Engineer: The target is the Hpt domain-containing protein from Spirochaetota.

Target sequence: MMLQFWTMNNPAYPFIENLDEVLERLGGNKALLMKLLGKFGTAYRESGAELIRLLREGQREEAYRLVHSIKGVSSNLGIGALYRSAIELEQKMKSGAYDPLLPETVAFCAELDVTLKYL

Starting minibinder: MTLKEELEEIFAEKIEAAKKSKTPKEAYFVLFDFEDLFFKILKKSGLSKKERKEVVDAFFEFYDAFEELIEKIEKKER

Backbone model:
């Protein structure tokens, strides 16, 4: 169970860009936002390590699907730094670059780690 | 048919798809697919305050049902 970080006007999620816009889109429903973020954390907690494993094992389709999935969720939740790193990595994958040591791979995993620290 | 009723129909389809999942990971793919649709609807212009509440309420109900399902899948893997 995730500890409650919400206080009145105190940001609990500094990694979310435009938090007010995300909340407005949700009709002001903070409880739903917390559920969405909690499931993100649960679903992707090990995904940095999984991505590296998939790339080392040559499982390109699975690696691409994982990055693409995280890109979509981060876009919807306003996790901008992770979203931008996912775009850059996805572009490299589309060009045929599937490499655990690629700078875009390293940057994506780092941004994912940053986001997960708060979840 | 109301927007909420339409979403509840899609809700049933997504719950059935999640039930076919063999791992928590596959079930989360179903959740995030529906979440993406939910955000696409919320981004539409012209959504009234009432309609926005209906969309949010419907997805909240889906999320509660999904939490029960994923808990069962996770216990099965222990």
């Amino acid at each position: 169970m995730m500890l409650q970080f919400w206080t009145m006007n105190n940001p609990a999620y500094p990694f979310i860009e435009n938090l007010d816009e995300v909340l407005e889109r949700l009709g002001g429903n903070k409880a739903l936002l917390m559920k969405l973020l909690g499931k993100f954390g649960t679903a992707y907690r090990e995904s940095g390590a999984e991505l590296i494993r998939l790339l080392r094992e040559g499982q390109r389709e699975e690696a691409y699907r994982l990055v693409h999935s995280i890109k979509g969720v981060s876009s919807n939740l306003g996790i901008g730094a992770l979203y931008r790193s996912a775009i850059e990595l996805e572009q490299k994958m589309k060009s045929g670059a599937y490499d655990p040591l690629l700078p875009e791979t390293v940057a994506f995993c780092a941004e994912l780690d940053v986001t997960l620290k708060y979840l | 048919m109301t927007l909420k009723e339409e979403l509840e129909e899609i809700f049933a389809e997504k719950i059935e798809a999640a039930k076919k999942s063999k791992t928590p990971k596959e079930a989360y793919f179903v959740l995030f697919d529906f979440e993406d649709l939910f955000f696409k609807i919320l981004k539409k212009s012209g959504l009234s305050k009432k309609e926005r509440k209906e969309v949010v309420d419907a997805f909240f109900e889906f999320y509660d049902a999904f939490e029960e399902l994923i808990e069962k899948i996770e216990k099965k893997e222990r």

Analyst: All structures and outcomes here come from computational prediction, and none from measurement.

Engineer: What does F59->R do in the binder's third helix?

Analyst: Predicted affinity decreases sharply. F59 rests against the target's L32 and L36, and with arginine there is no reliable model of the complex. A charged group is probably poorly tolerated against those leucines. The starting design remains the baseline.

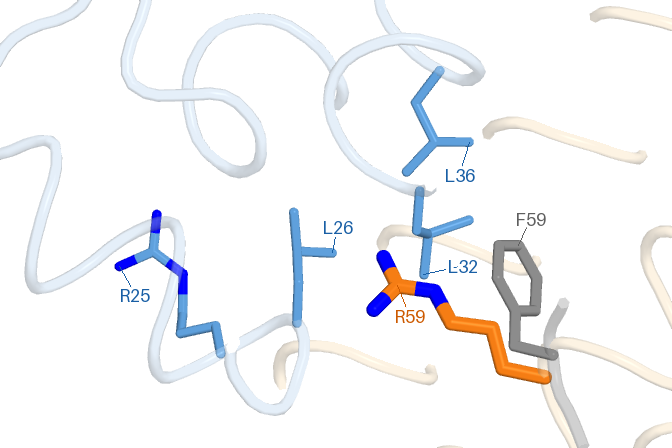
F59->R near target R25, L26, L32 and L36, with the old side chain gray, the new one orange and target residues blue. The close-ups each come from a single predicted structure, whose polar contacts are dashed; some don't hold up in repeat predictions, and the text doesn't count them.

Engineer: How about F29->Y, in the second helix?

Analyst: It ranks better and becomes the baseline. Both rings lie against target R65 and S69. The added hydroxyl may suit these polar neighbors, but no new hydrogen bond appears to explain the gain.

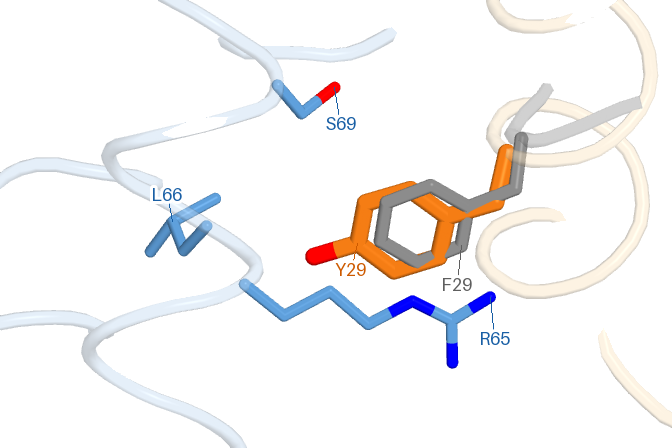
F29->Y beside target R65, L66 and S69.

Engineer: And D36->E, in the same helix?

Analyst: That variant is predicted to bind more weakly, so D36 stays. Aspartate hydrogen-bonds to target N76, whereas glutamate finds no lasting partner, and binder F60 also loses touch with target N29. The charge is unchanged, which suggests that the extra methylene carries the carboxylate out of position.

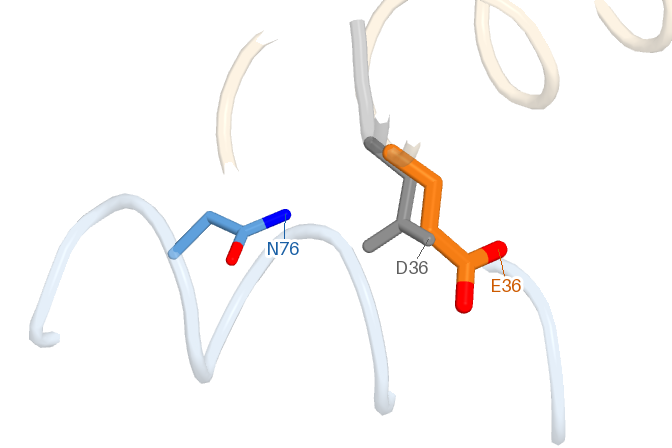
D36->E with target N76.

Engineer: What happens with L42->Y, further along that helix?

Analyst: It ranks far worse and is dropped. Leucine only grazes target R25 and L26. Tyrosine meets E24, R25 and G27 and hydrogen-bonds to the backbone of E24 and G27, while binder F39 picks up R25. But binder F38 loses target L32, F39 loses L36, and K43 loses its hydrogen bond to N76. The ring seems to make its own contacts at the expense of its neighbors' fit.

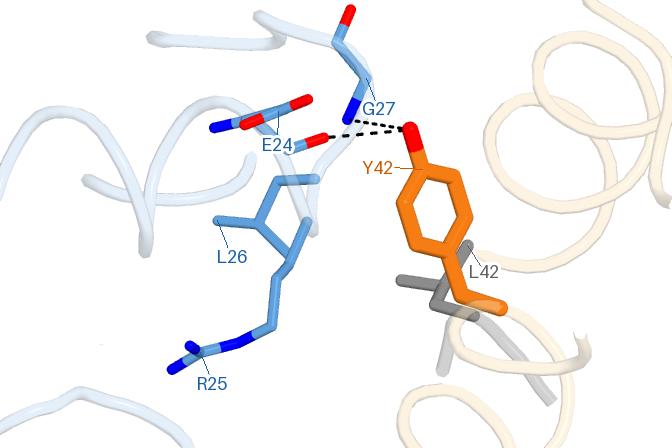
L42->Y among target E24, R25, L26 and G27.

Engineer: What about F39->A?

Analyst: Predicted affinity decreases steeply, and the binder can no longer be placed with confidence. F39, on the second helix, nestles among target L26, L36, N76 and L77. A methyl group presumably leaves that largely hydrophobic hollow unfilled, so the baseline keeps phenylalanine.

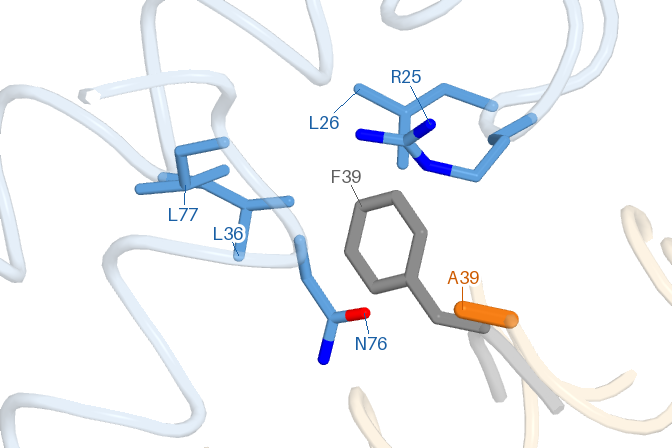
F39->A with target R25, L26, L36, N76 and L77.

Engineer: How does L42->W fare?

Analyst: It ranks far worse too, and leucine stays. Its light touch on target R25 and L26 gives way to an uncertain binding arrangement. Taken with the tyrosine variant, this suggests that the position has little room for a large aromatic ring.

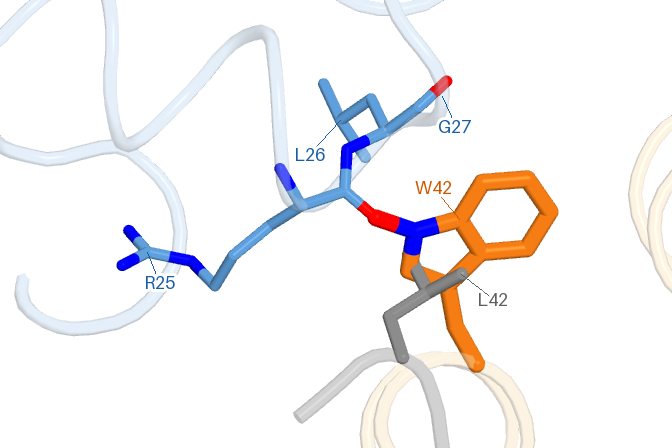
L42->W near target R25, L26 and G27.

Engineer: What does F32->L change?

Analyst: It is predicted to diminish binding and is not kept. From the second helix, F32 covers target A43, Y44 and V73. Leucine retains Y44 and V73 but misses A43, and binder F60 slips off target N29. Hydrophobicity alone seems insufficient here, with the ring's breadth probably mattering too.

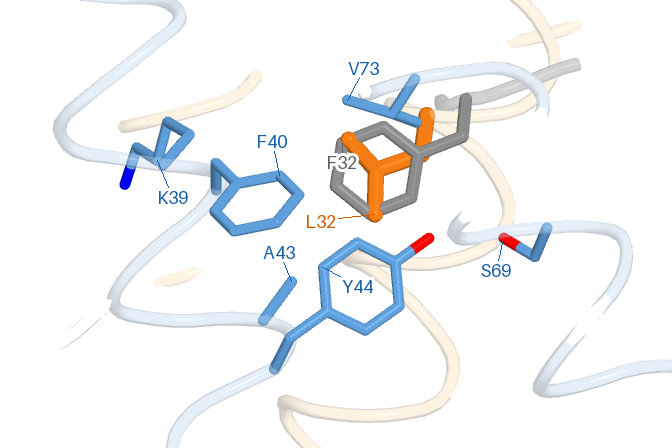
F32->L with target K39, F40, A43, Y44, S69 and V73.

Engineer: And next door, L31->E?

Analyst: Predicted affinity decreases, so the baseline holds. L31 leans on target K39, which glutamate only brushes, with no salt bridge forming. Lysine has a long hydrocarbon stem, and leucine may make better use of that than an acid makes of the charged tip.

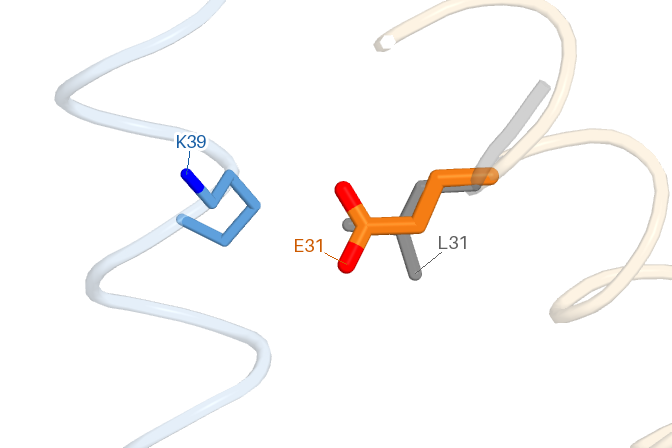
L31->E beside target K39.

Engineer: What is the effect of E35->R?

Analyst: The variant is predicted to bind much more weakly and is discarded. E35, in the middle of the second helix, contacts target L36, while arginine yields no trustworthy complex. It may be too long for this spot, or its charge may be repelled by nearby target K39.

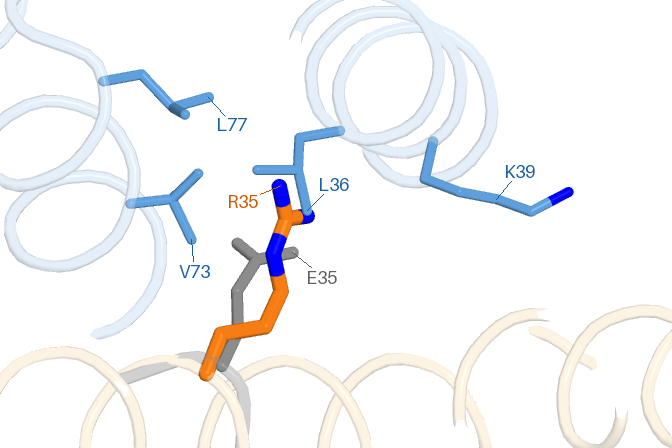
E35->R laid onto the earlier design's pose, with target L36, K39, V73 and L77.

Engineer: Over on the third helix, what about F60->D?

Analyst: Predicted affinity increases, and this becomes the baseline. F60 started out against target N29, A31, L32 and K35, though its N29 contact came and went. Aspartate keeps L32 and forms a salt bridge with K35, while binder E67 gives up its own bridge to that lysine. A well-placed charge appears to be worth more here than broad ring contact.

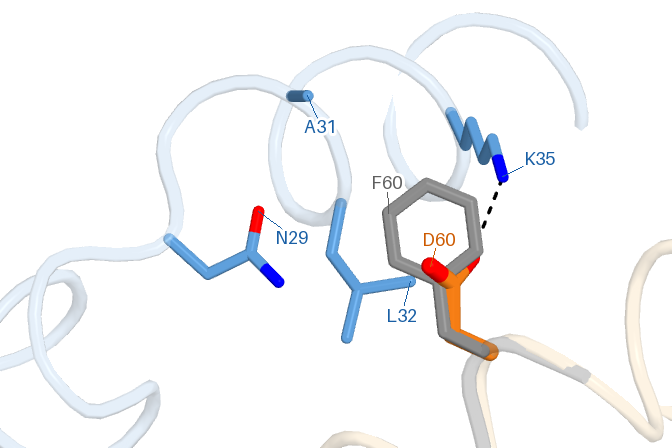
F60->D with target N29, A31, L32 and K35.

Engineer: Does R78->Q matter, at the binder's C terminus?

Analyst: The ranking is essentially unchanged, so the baseline keeps arginine. Neither side chain engages the target consistently from this loop position. Binder L31 loses its contact with target K39, at no apparent cost.

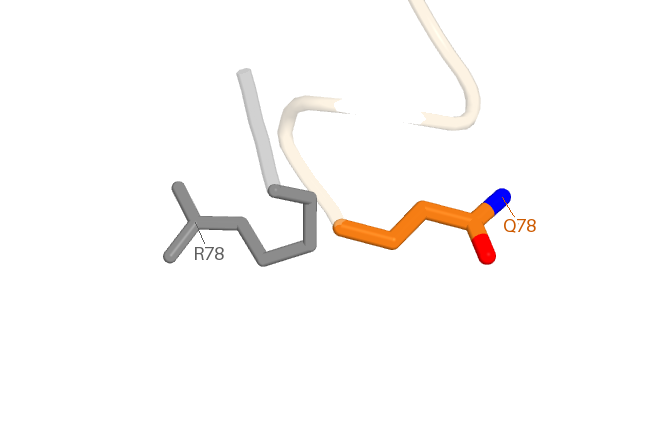
R78->Q, with no target residue close enough to draw.

Engineer: What does E35->Q give?

Analyst: It is predicted to boost binding and is carried forward. Where glutamate pressed against target L36, glutamine lightly touches L36, V73 and L77, and binder F38 loses target L32. Extra packing hardly explains the gain. More plausibly, a neutral amide of the same size is easier to hold near these hydrophobic residues than either glutamate's or arginine's charge.

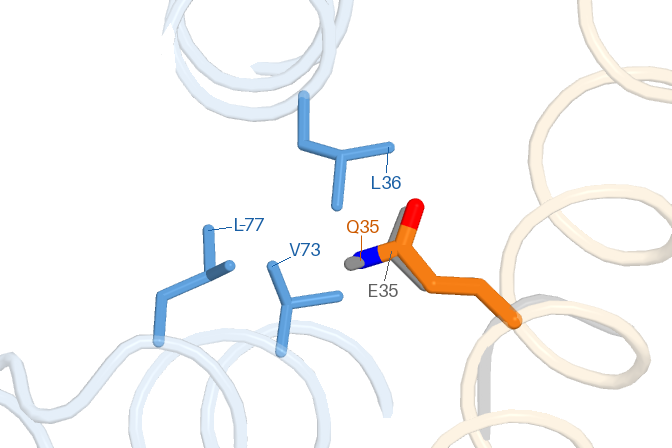
E35->Q near target L36, V73 and L77.

Engineer: And F39->Y?

Analyst: It ranks far worse, so F39 stays. Tyrosine keeps target L26 and N76 but loses L36 and L77. Binder K43 loses both R25 and its hydrogen bond to N76, and E67 no longer lies along target K39. Binder Q35 does settle against L36, and Y63 gains a hydrogen bond to the backbone of target K35, but these do not compensate. With the alanine result, this suggests a hollow that needs a full ring and has no place for a hydroxyl.

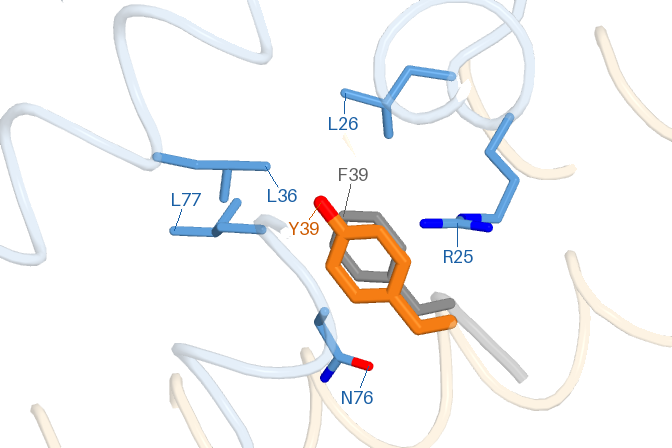
F39->Y with target R25, L26, L36, N76 and L77.

Engineer: How does F38->E turn out?

Analyst: Predicted affinity decreases greatly, and the edit is set aside. In the baseline, this second-helix ring sits against target L26, and with glutamate the modelled complex becomes unreliable. Trading a hydrophobic cover for a charge beside that leucine is the likely cause.

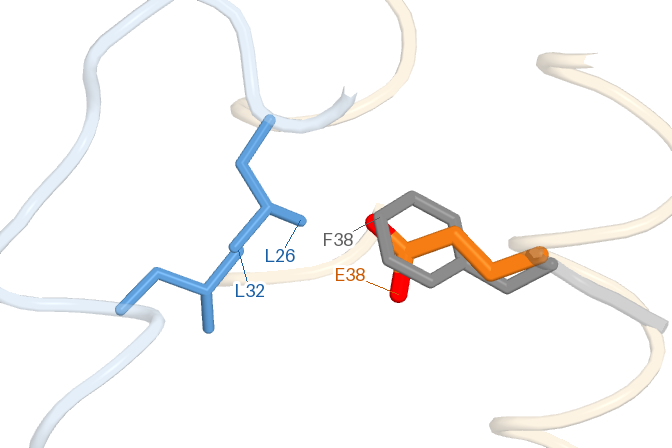
F38->E laid onto the earlier design's pose, with target L26 and L32.

Engineer: What about K43->Y, also in the second helix?

Analyst: This variant is predicted to bind more tightly and becomes the baseline. Like lysine, tyrosine lies against target R25 and hydrogen-bonds to N76, so the contacts alone do not explain it. It may help to remove a positive charge beside the arginine and offer a flat ring instead.

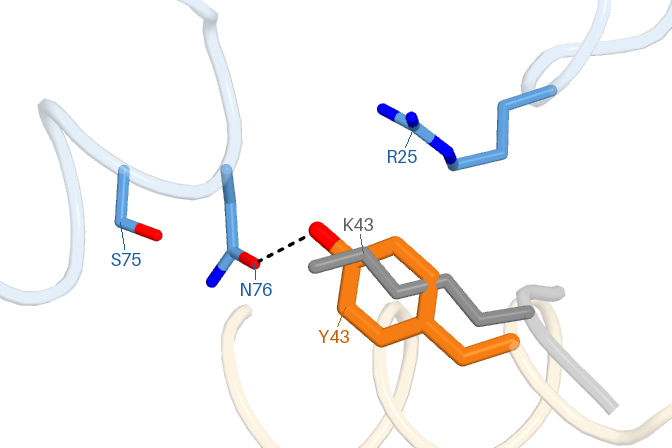
K43->Y with target R25, S75 and N76.

Engineer: And A27->G, earlier in that helix?

Analyst: It ranks far worse, and alanine is retained. Neither residue has a persistent contact with the target, yet binder Y43 loses its hydrogen bond to target N76. Glycine favors helices much less than alanine does, so it may loosen the helix that carries much of the interface.

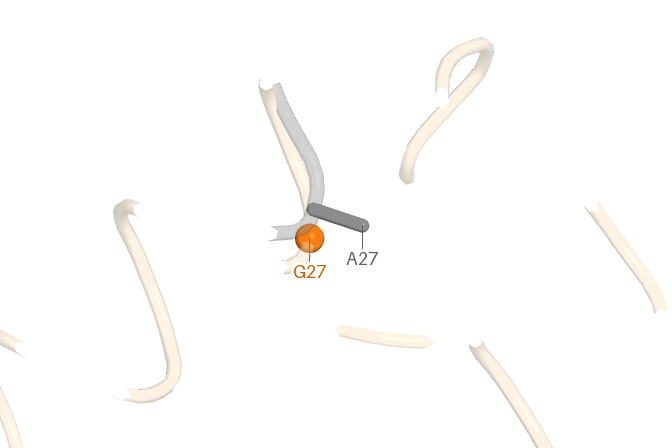
A27->G, with no target residue near enough to be shown.

Engineer: What does Q35->M do?

Analyst: It is predicted to diminish binding greatly, so glutamine stays. Methionine sits more firmly against target L36 and V73, though it leaves L77. Binder Y28, L31 and V56 gain contacts with target T42, K39 and N29, respectively. However, binder F39 loses L36, L42 loses R25, and Y43 loses its hydrogen bond to N76. Methionine may compete with F39 for space and shift the helix, so removing the charge is apparently not enough at this position.

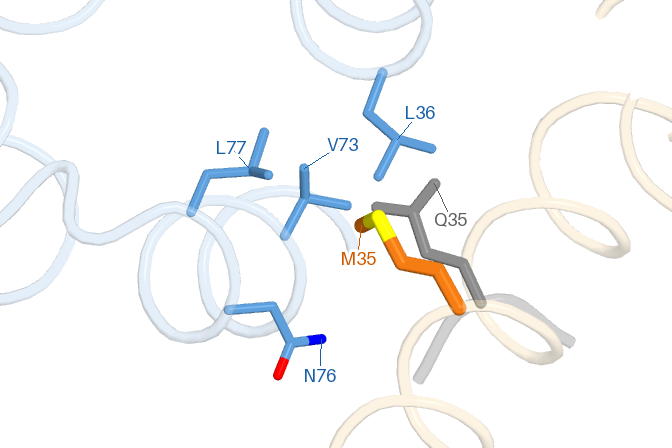
Q35->M with target L36, V73, N76 and L77.

Engineer: Which design comes out best overall?

Analyst: The one carrying F29->Y/E35->Q/K43->Y/F60->D. It ranks far better than the start, and its predicted interface is confident.

Final sequence: MTLKEELEEIFAEKIEAAKKSKTPKEAYYVLFDFQDLFFKILYKSGLSKKERKEVVDAFDEFYDAFEELIEKIEKKER

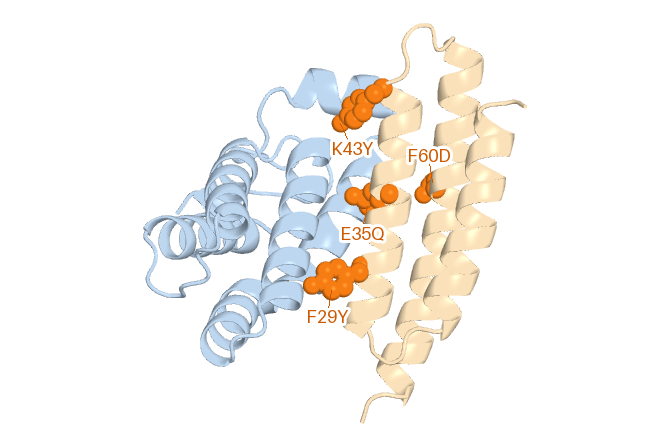
The whole final complex, with the target pale blue, the binder pale orange and side chains that differ from the start as orange spheres.

Engineer: So what does this target want from a binder?

Analyst: The predictions favor a hydrophobic center, presented by the binder's second and third helices. Binder F39 fits among target L26, L36 and L77, F38 covers L26, F59 meets L32 and L36, and F32 spans A43, Y44 and V73. Phenylalanine ranks above every replacement tried at those positions.

Around that center, they favor closely matched polar groups. Binder D36 and Y43 hydrogen-bond to target N76, Y29 lies by R65 and S69, and position 35 does best with neutral glutamine. Binder D60 and D64 pair with target K35, and E67 with K39. Binder Y28 and Y63 also lie against K39, and R52 bonds to the backbone of R25, although these, like D64 and E67, are never varied.

The predictions disfavor charges at binder positions 35, 38 and 59, glutamate at 31 or 36, smaller side chains at 32 or 39, a hydroxyl at 39, large rings at 42 and glycine at 27. They also warn against gaining local contact while disturbing F39 against target L36 and the hydrogen bond from position 43 to N76, as tyrosine at 42 and methionine at 35 both do.